A nanobody against a TerB family tellurite resistance protein

The target was a TerB family tellurite resistance protein from Flavobacteriaceae. Its binding site was a mostly helical surface with adjoining loops, where leucine, isoleucine and methionine side chains lay among charged and polar ones.

Target sequence: MEYNLTEKLAIIKAMEEVILADGQIENSELDIMSELMRILRFDNSLIKESRDITEKEYKTILKEMPKNKKHALTVLLNEIGGADGKLNKKERKLIDKILKKARAK

Starting nanobody sequence: QVQLVESGGGLVQAGGSLRLSCTASGRISSNDQMAWFRQAPGKERDRVSAILSNGIYAWYHDSVKGRFTISRDNAKNTVYLQMNSLKPEDTAVYYCAARRLSPGTPGTKYDYWGQGTQVTVSS

Predicted structure:
Amino acid sequence: MEYNLTEKLAIIKAMEEVILADGQIENSELDIMSELMRILRFDNSLIKESRDITEKEYKTILKEMPKNKKHALTVLLNEIGGADGKLNKKERKLIDKILKKARAK
Amino acid sequence: QVQLVESGGGLVQAGGSLRLSCTASGRISSNDQMAWFRQAPGKERDRVSAILSNGIYAWYHDSVKGRFTISRDNAKNTVYLQMNSLKPEDTAVYYCAARRLSPGTPGTKYDYWGQGTQVTVSS
Repeated sequence: MEYNLTEKLAIIKAMEEVILADGQIENSELDIMSELMRILRFDNSLIKESRDITEKEYKTILKEMPKNKKHALTVLLNEIGGADGKLNKKERKLIDKILKKARAK
Repeated sequence: QVQLVESGGGLVQAGGSLRLSCTASGRISSNDQMAWFRQAPGKERDRVSAILSNGIYAWYHDSVKGRFTISRDNAKNTVYLQMNSLKPEDTAVYYCAARRLSPGTPGTKYDYWGQGTQVTVSS
């Protein structure tokens, strides 16, 4: 399943809003962002570009995303850490917040 | 291959400062995660600070927040740890580590490690 550029930017925007909600990045949030960059194949230039997207814009893009792409995002995010076998409670809560923001739930 | 070489360790009195450097002998992408770890005798190696996406995100362990600053100089292929207000409990061997963000690579493990530099803080 591949996401187009607009979909990637909306996903990145939603994730960053969750990660930066409290103003400081936490240990688990840094590691989750690293995994997302690896799995979704984005870099710092896309992170910067996502900051130009408004909240209304990214929510609209995610709402209009096809159901199969929303399901695929849920599978991808739930499998973060699966290769190493472990997510702690903080990491699980973070992923659940991202999925809620991405309208994948 | 990437080799990481730390420098800047030494003996310092409590309250003093040191700046650690970690120079890579190959290209590390600005997207790759870089980190500093430390290990005191008889203890596990713990992550002290990390930098991601060329400084877009930086993390600090609670025990060093407000005292340590991680930064990166891409032109010198070097990562720094500025350590201020040093305490005896900061005494440890400090290691630089790098994690590639290559697609298809499982896990969050660091791929490259330096040999370490000793930091000793006397009371």

All structures and statements about binding here came from computation, and none was checked by experiment. Residues are numbered sequentially along each chain, without an antibody numbering scheme.

In the starting nanobody, CDR2 residues L52, I56, Y57 and W59 covered a patch that included target I25, L30, M33, M37 and I47. Around them, CDR1 reached target N44, framework R47 formed a salt bridge with target D31, and CDR3 lay along target S34 to R41. Each mutant was made from, and compared with, the best design so far, called the template.

The first mutant combined Q33I in CDR1 with L101D in CDR3, and its predicted binding was much weaker. Binder Q33 had only grazed the target, whereas L101 had rested against target S34 and M37. A carboxylate probably suited that methionine poorly, but the mutant could not be placed reliably, so its contacts were unknown.

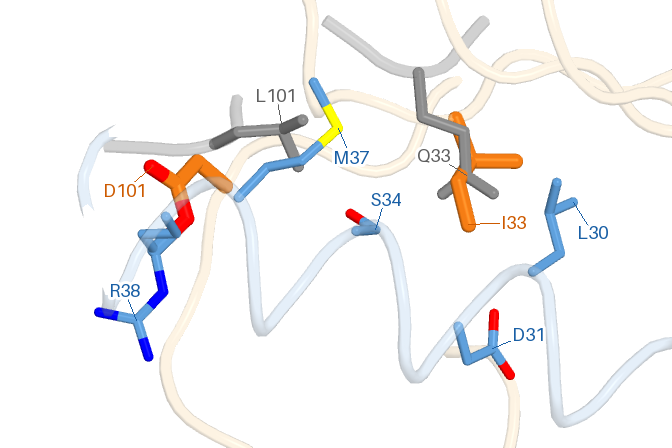
Q33I and L101D near target L30, D31, S34 and M37, with old side chains in gray, new ones in orange and target residues in blue. Here and below, any dashes link polar atoms that lie close in one sampled model; a bond that most other predictions lack is treated as absent in the text.

The CDR3 swaps P103R and G107D were predicted to impair binding. Binder P103 had lain against target R41, and G107 had skimmed target E35, R38 and D84. No dependable complex emerged. Either swap could have brought like charges together or altered the shape of the loop.

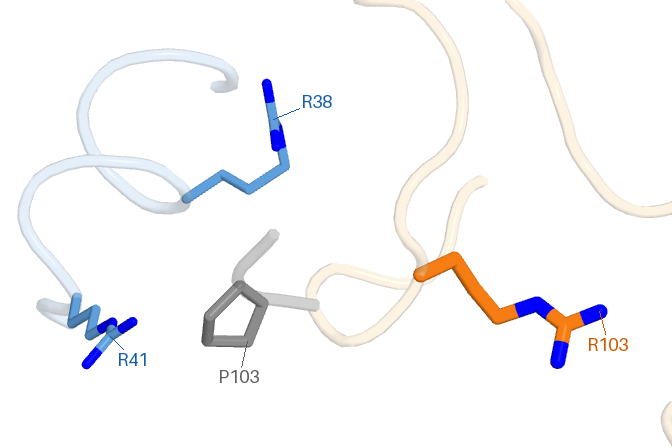
P103R laid onto the template's pose, beside target R38 and R41.

With N31Q in CDR1 and R99S in CDR3, predicted binding was weaker. The longer amide kept contact with target M37 but hydrogen-bonded to the backbone of F42 instead of N44. Serine lost the arginine's faint contacts, and binder L101 came away from target S34 and M37, suggesting a disturbance beyond the swapped residues.

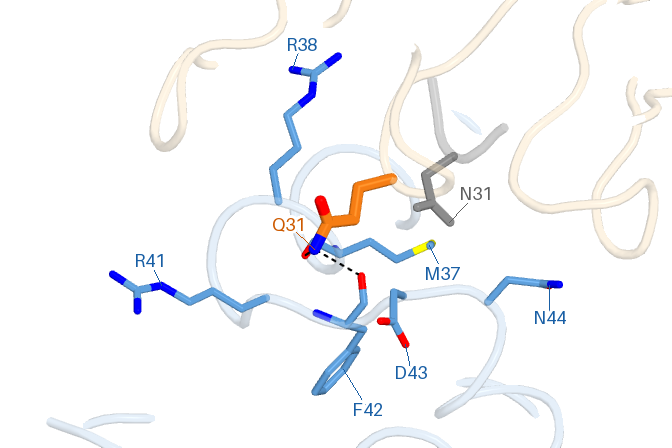
N31Q with target M37, F42, D43 and N44.

Pairing Y57A in CDR2 with G104A in CDR3 was predicted to diminish binding sharply. The tyrosine had hydrogen-bonded to target E16 and covered L20, I25, M33 and I47, while the glycine had merely brushed target R38. Removal of the ring seemed the likelier cause, although there was no trustworthy pose to inspect.

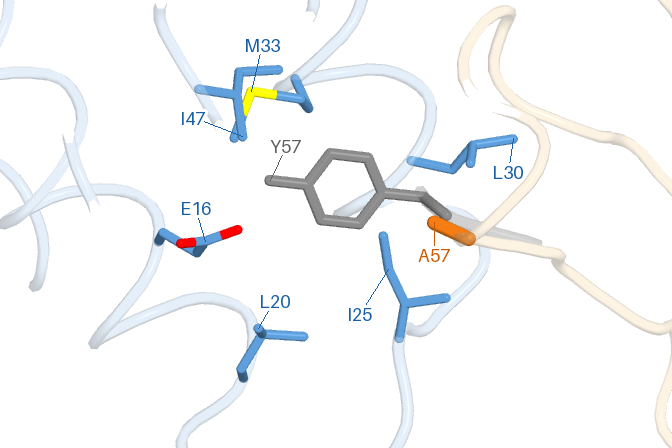
Y57A laid onto the template's pose, among target E16, L20, I25, M33 and I47.

The CDR2 swaps N54D and A58I were predicted to improve binding. Binder position 54 stayed in marginal contact with target N44, and I58 brushed target L30 as well as I25. Nearby, binder A50 settled against target L30. A snugger nonpolar fit may have helped, though these small changes did not clearly explain the gain. This mutant became the template.

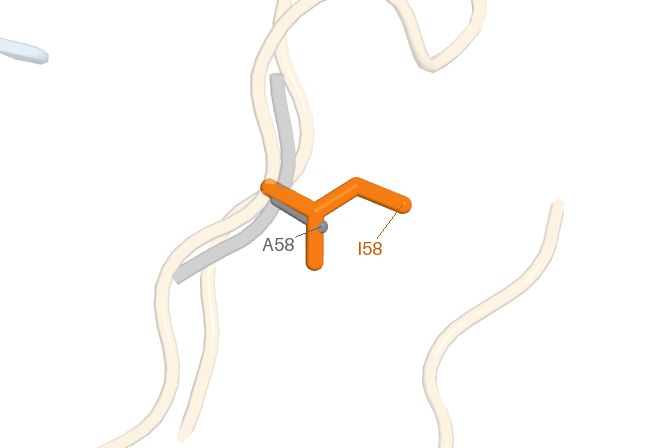
A58I, with no target residue close enough to be drawn.

T108Y and K109E, both in CDR3, left predicted binding about the same. The tyrosine preserved the threonine's contact with target D31 and added a hydrogen bond to the backbone of target I80. Binder position 109 had no lasting partner with either charge. The added bond brought no evident net benefit, and neither swap was kept.

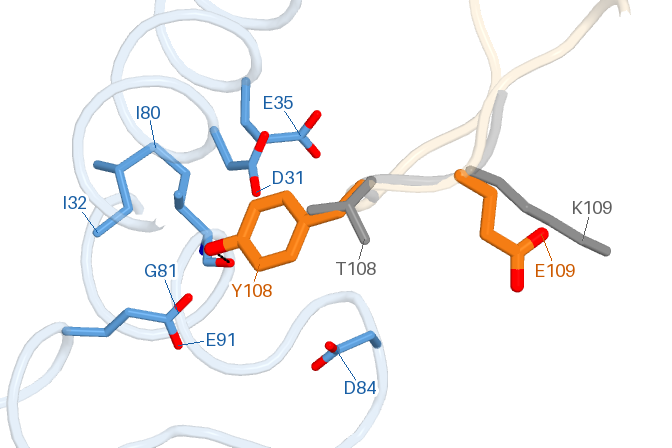
T108Y and K109E with target D31, E35 and I80.

After W59H in CDR2 and P106E in CDR3, predicted binding was weaker. Histidine retained the tryptophan's contacts with target I25, E26 and N27 and added a hydrogen bond to the N27 backbone. Glutamate, however, lost the proline's contact with target R38, and binder G107 and T108 let go of target E35 and D31. Loosening of this loop may have outweighed gains elsewhere.

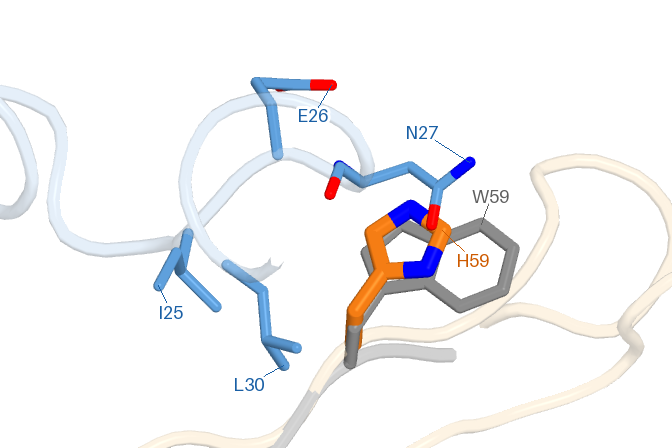
W59H beside target I25, E26, N27 and L30.

Introducing Q33F and R99G was predicted to impair binding severely. In the template, binder Q33 hydrogen-bonded to target D31 and S34, while R99 bonded to target S34 and formed a salt bridge with E35, despite the nearby positive charge of R38. Neither new side chain could supply such bonds, a plausible cause, but no reliable bound arrangement was found.

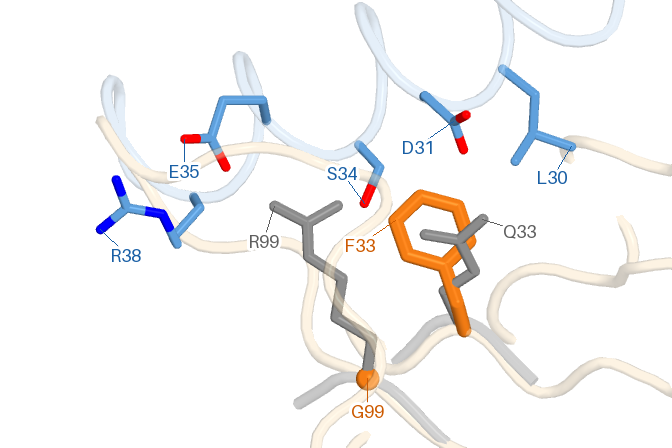
Q33F and R99G laid onto the template's pose, near target D31, S34, E35 and R38.

Together, the CDR3 swaps T105W and T108Y were predicted to diminish binding. The backbone of W105 bonded to target R38, and Y108 engaged target I80 but left D31. Binder Q33 also lost its bond to target S34. Since T108Y had been tolerated alongside K109E, suspicion fell on T105W or on the pairing of bulky rings.

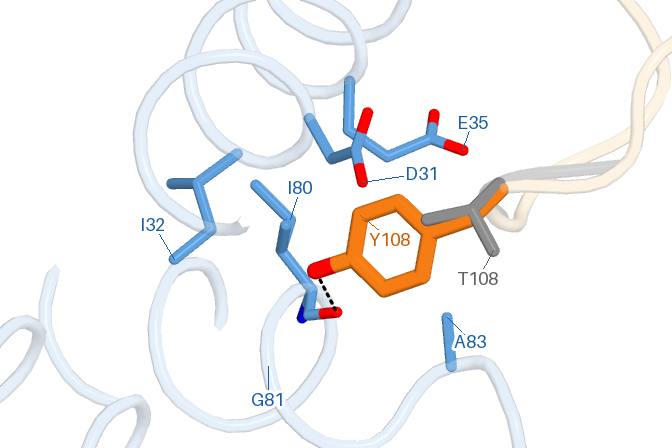
T108Y with target D31, E35, I80 and G81.

G104L with T108N, also in CDR3, gave weaker predicted binding. Leucine found no steady partner where glycine had grazed target R38. Asparagine only skimmed target D31, against which threonine had packed, and binder Q33 lost its bond to that aspartate. The looser hold on target D31 may have mattered more than a new bond from binder N31 to target N44.

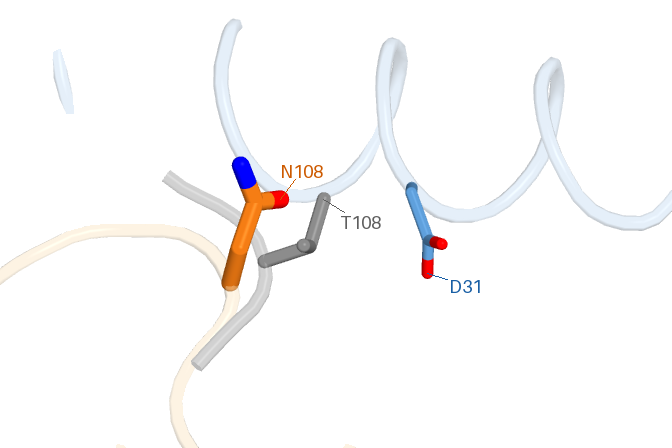
T108N next to target D31.

With I56H in CDR2 and G104Y in CDR3, predicted binding was far weaker. Histidine gained a hydrogen bond to target R51 but gave up the isoleucine's nonpolar contact with target I47, and tyrosine made no sustained contact. Binder Q33 lost its bonds to target D31 and S34, and binder T108 left D31, so the damage may have involved several loops.

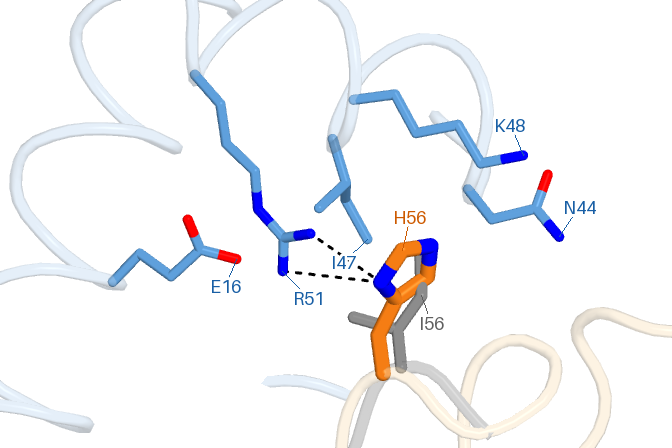
I56H among target N44, I47, K48 and R51.

The mutant carrying I58L in CDR2 and L101G in CDR3 had weaker predicted binding. Binder L58 still brushed target I25 but no longer L30, and G101 gave up the packing against target M37, only grazing E35 and R38. Binder A50 and W59 also came away from target L30 and I25, respectively. Thinner cover of these nonpolar side chains was the likely cost.

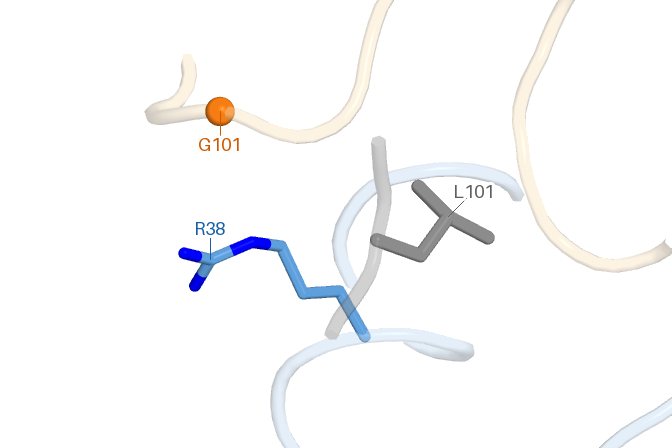
L101G with the template laid onto the mutant's pose, near target R38.

L52M in CDR2 and G104F in CDR3 were predicted to diminish binding greatly. Methionine touched target L30, M33, S34 and M37 just as leucine had, while phenylalanine engaged nothing consistently. Binder Q33 lost its bond to target D31, and binder A50 left target L30. These changes hardly accounted for so large a drop; perhaps CDR3 needed the backbone freedom of glycine.

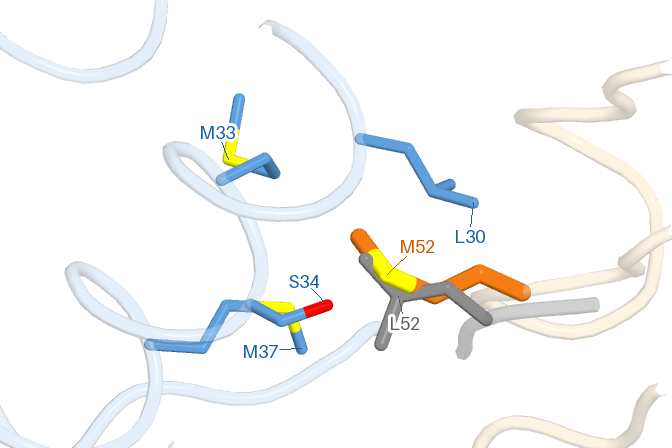
L52M against target L30, M33, S34 and M37.

Q33F in CDR1, this time with S53A in CDR2, was predicted to boost binding. Phenylalanine traded the glutamine's hydrogen bonds for packing across target L30, D31 and S34, and alanine sat against target M37, which serine had only brushed. Binder N31 and R47 gained bonds to target N44 and the N27 backbone, respectively. Binder R99 lost its bridge to target E35 but escaped the like charge of R38. Better nonpolar coverage was a reasonable explanation, though neither swap could be credited alone, and the result cast suspicion on R99G in the earlier pairing. Both swaps entered the template.

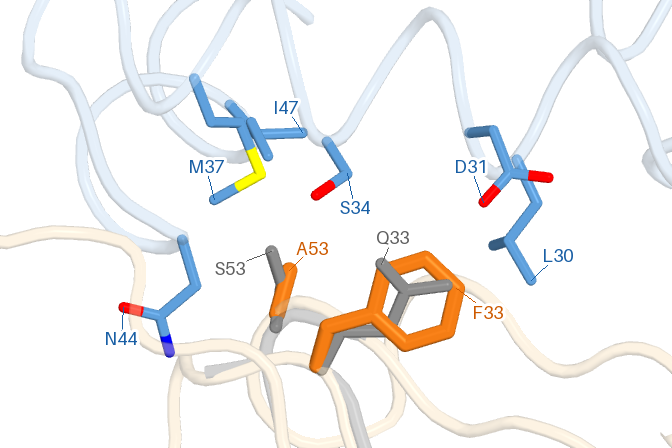
Q33F and S53A with target L30, D31, S34 and M37.

The swaps N31H in CDR1 and I56L in CDR2 made predicted binding weaker. Leucine kept the isoleucine's contacts with target N44, I47 and K48. Histidine stayed against target D43 but lost the asparagine's hydrogen bonds to N44, the more apparent cost. Binder R99 also shifted from target D31 back toward E35 and R38.

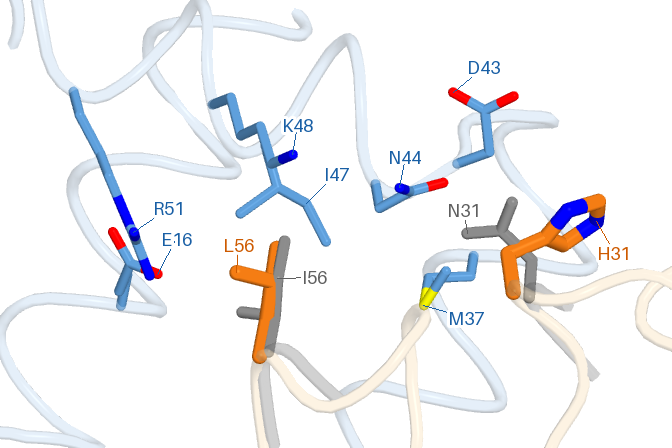
I56L and N31H with target D43, N44, I47 and K48.

Combining Y57L in CDR2 with L101Y in CDR3 was predicted to impair binding. L57 touched target L30 and M33 but lost the bond to E16 and the contacts with I25 and I47. Y101 spread across target M37, R38 and D43 and bonded to the F42 backbone. That wider reach apparently failed to offset the losses, which included hydrogen bonds from binder N31 and R99.

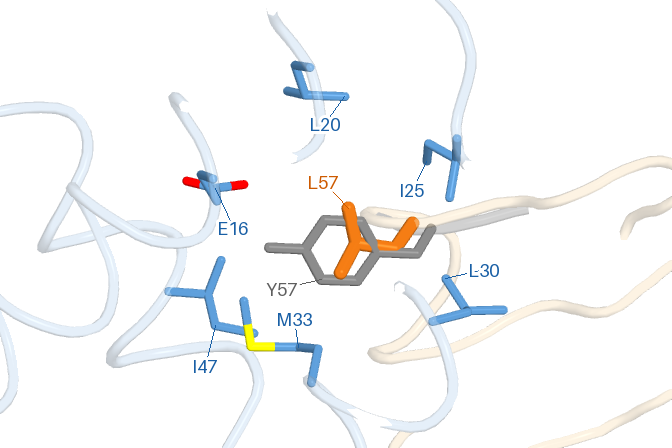
Y57L among target E16, I25, L30, M33 and I47.

For L52T in CDR2 with R99K in CDR3, predicted binding was much weaker. Leucine had covered target L30, M33, S34 and M37, and arginine had linked target D31 and S34. The mutant had no convincing pose. Threonine was probably too small and polar for the patch, and lysine may have been unable to reproduce the arginine's bonding geometry.

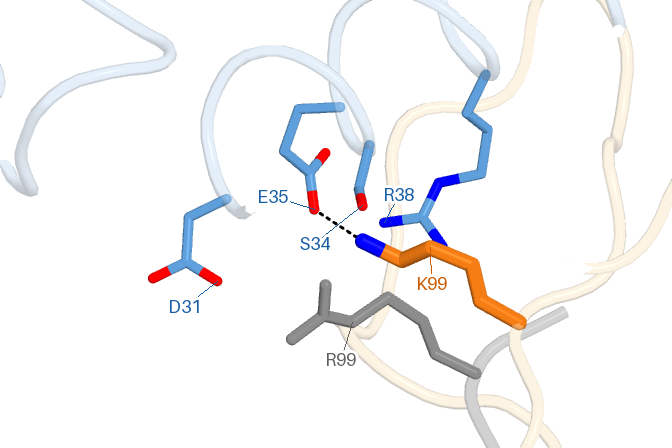
R99K near target D31, S34, E35 and R38.

A53Q in CDR2 and P106R in CDR3 were predicted to diminish binding substantially. Alanine and proline had rested on target M37 and R38; glutamine instead met target N44, and arginine formed a salt bridge with target E91. The nanobody shifted, and its N31 lost hold of target D43 and N44. The new bridge seemed to come at the expense of established contacts.

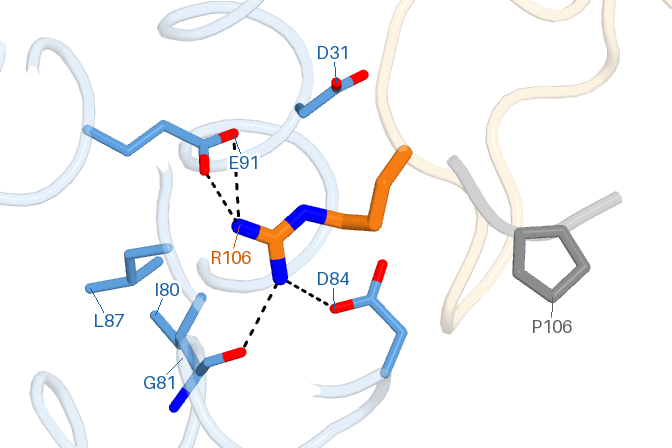
P106R with the template laid onto the mutant's pose, near target D84, L87 and E91.

The best design overall carried Q33F, S53A, N54D and A58I, and its predicted binding was much stronger than that of the starting nanobody, with a confidently modelled interface.

Final nanobody sequence: QVQLVESGGGLVQAGGSLRLSCTASGRISSNDFMAWFRQAPGKERDRVSAILADGIYIWYHDSVKGRFTISRDNAKNTVYLQMNSLKPEDTAVYYCAARRLSPGTPGTKYDYWGQGTQVTVSS

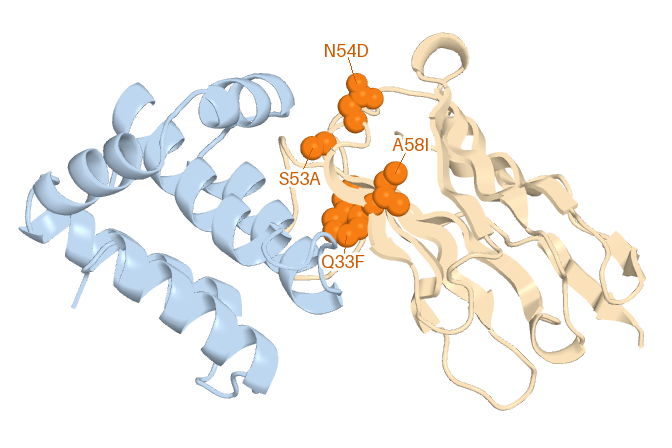
The whole final complex, with the target pale blue, the nanobody pale orange and the side chains that differ from the start as orange spheres.

The predictions favored nonpolar cover for target L30, M33, M37 and I47, supplied by aromatic F33, small A53 and aliphatic L52, I56 and L101 on the binder. Binder Y57 joined ring packing to a hydrogen bond with target E16, and W59 covered the target loop around I25. The preferred polar partners were a short amide at binder 31 for target N44, and arginines at binder 47 and 99 for target D31. Binder P106, G107 and T108 held CDR3 against target R38, E35 and D31.

Because swaps came in pairs, the preference at any single position remained an inference. The predictions argued against shrinking binder L52 or Y57, replacing N31, R99, L101 or the CDR3 prolines, and adding a side chain at G104. New hydrogen bonds or salt bridges at the rim did not pay when the established contacts with the target's helices were lost.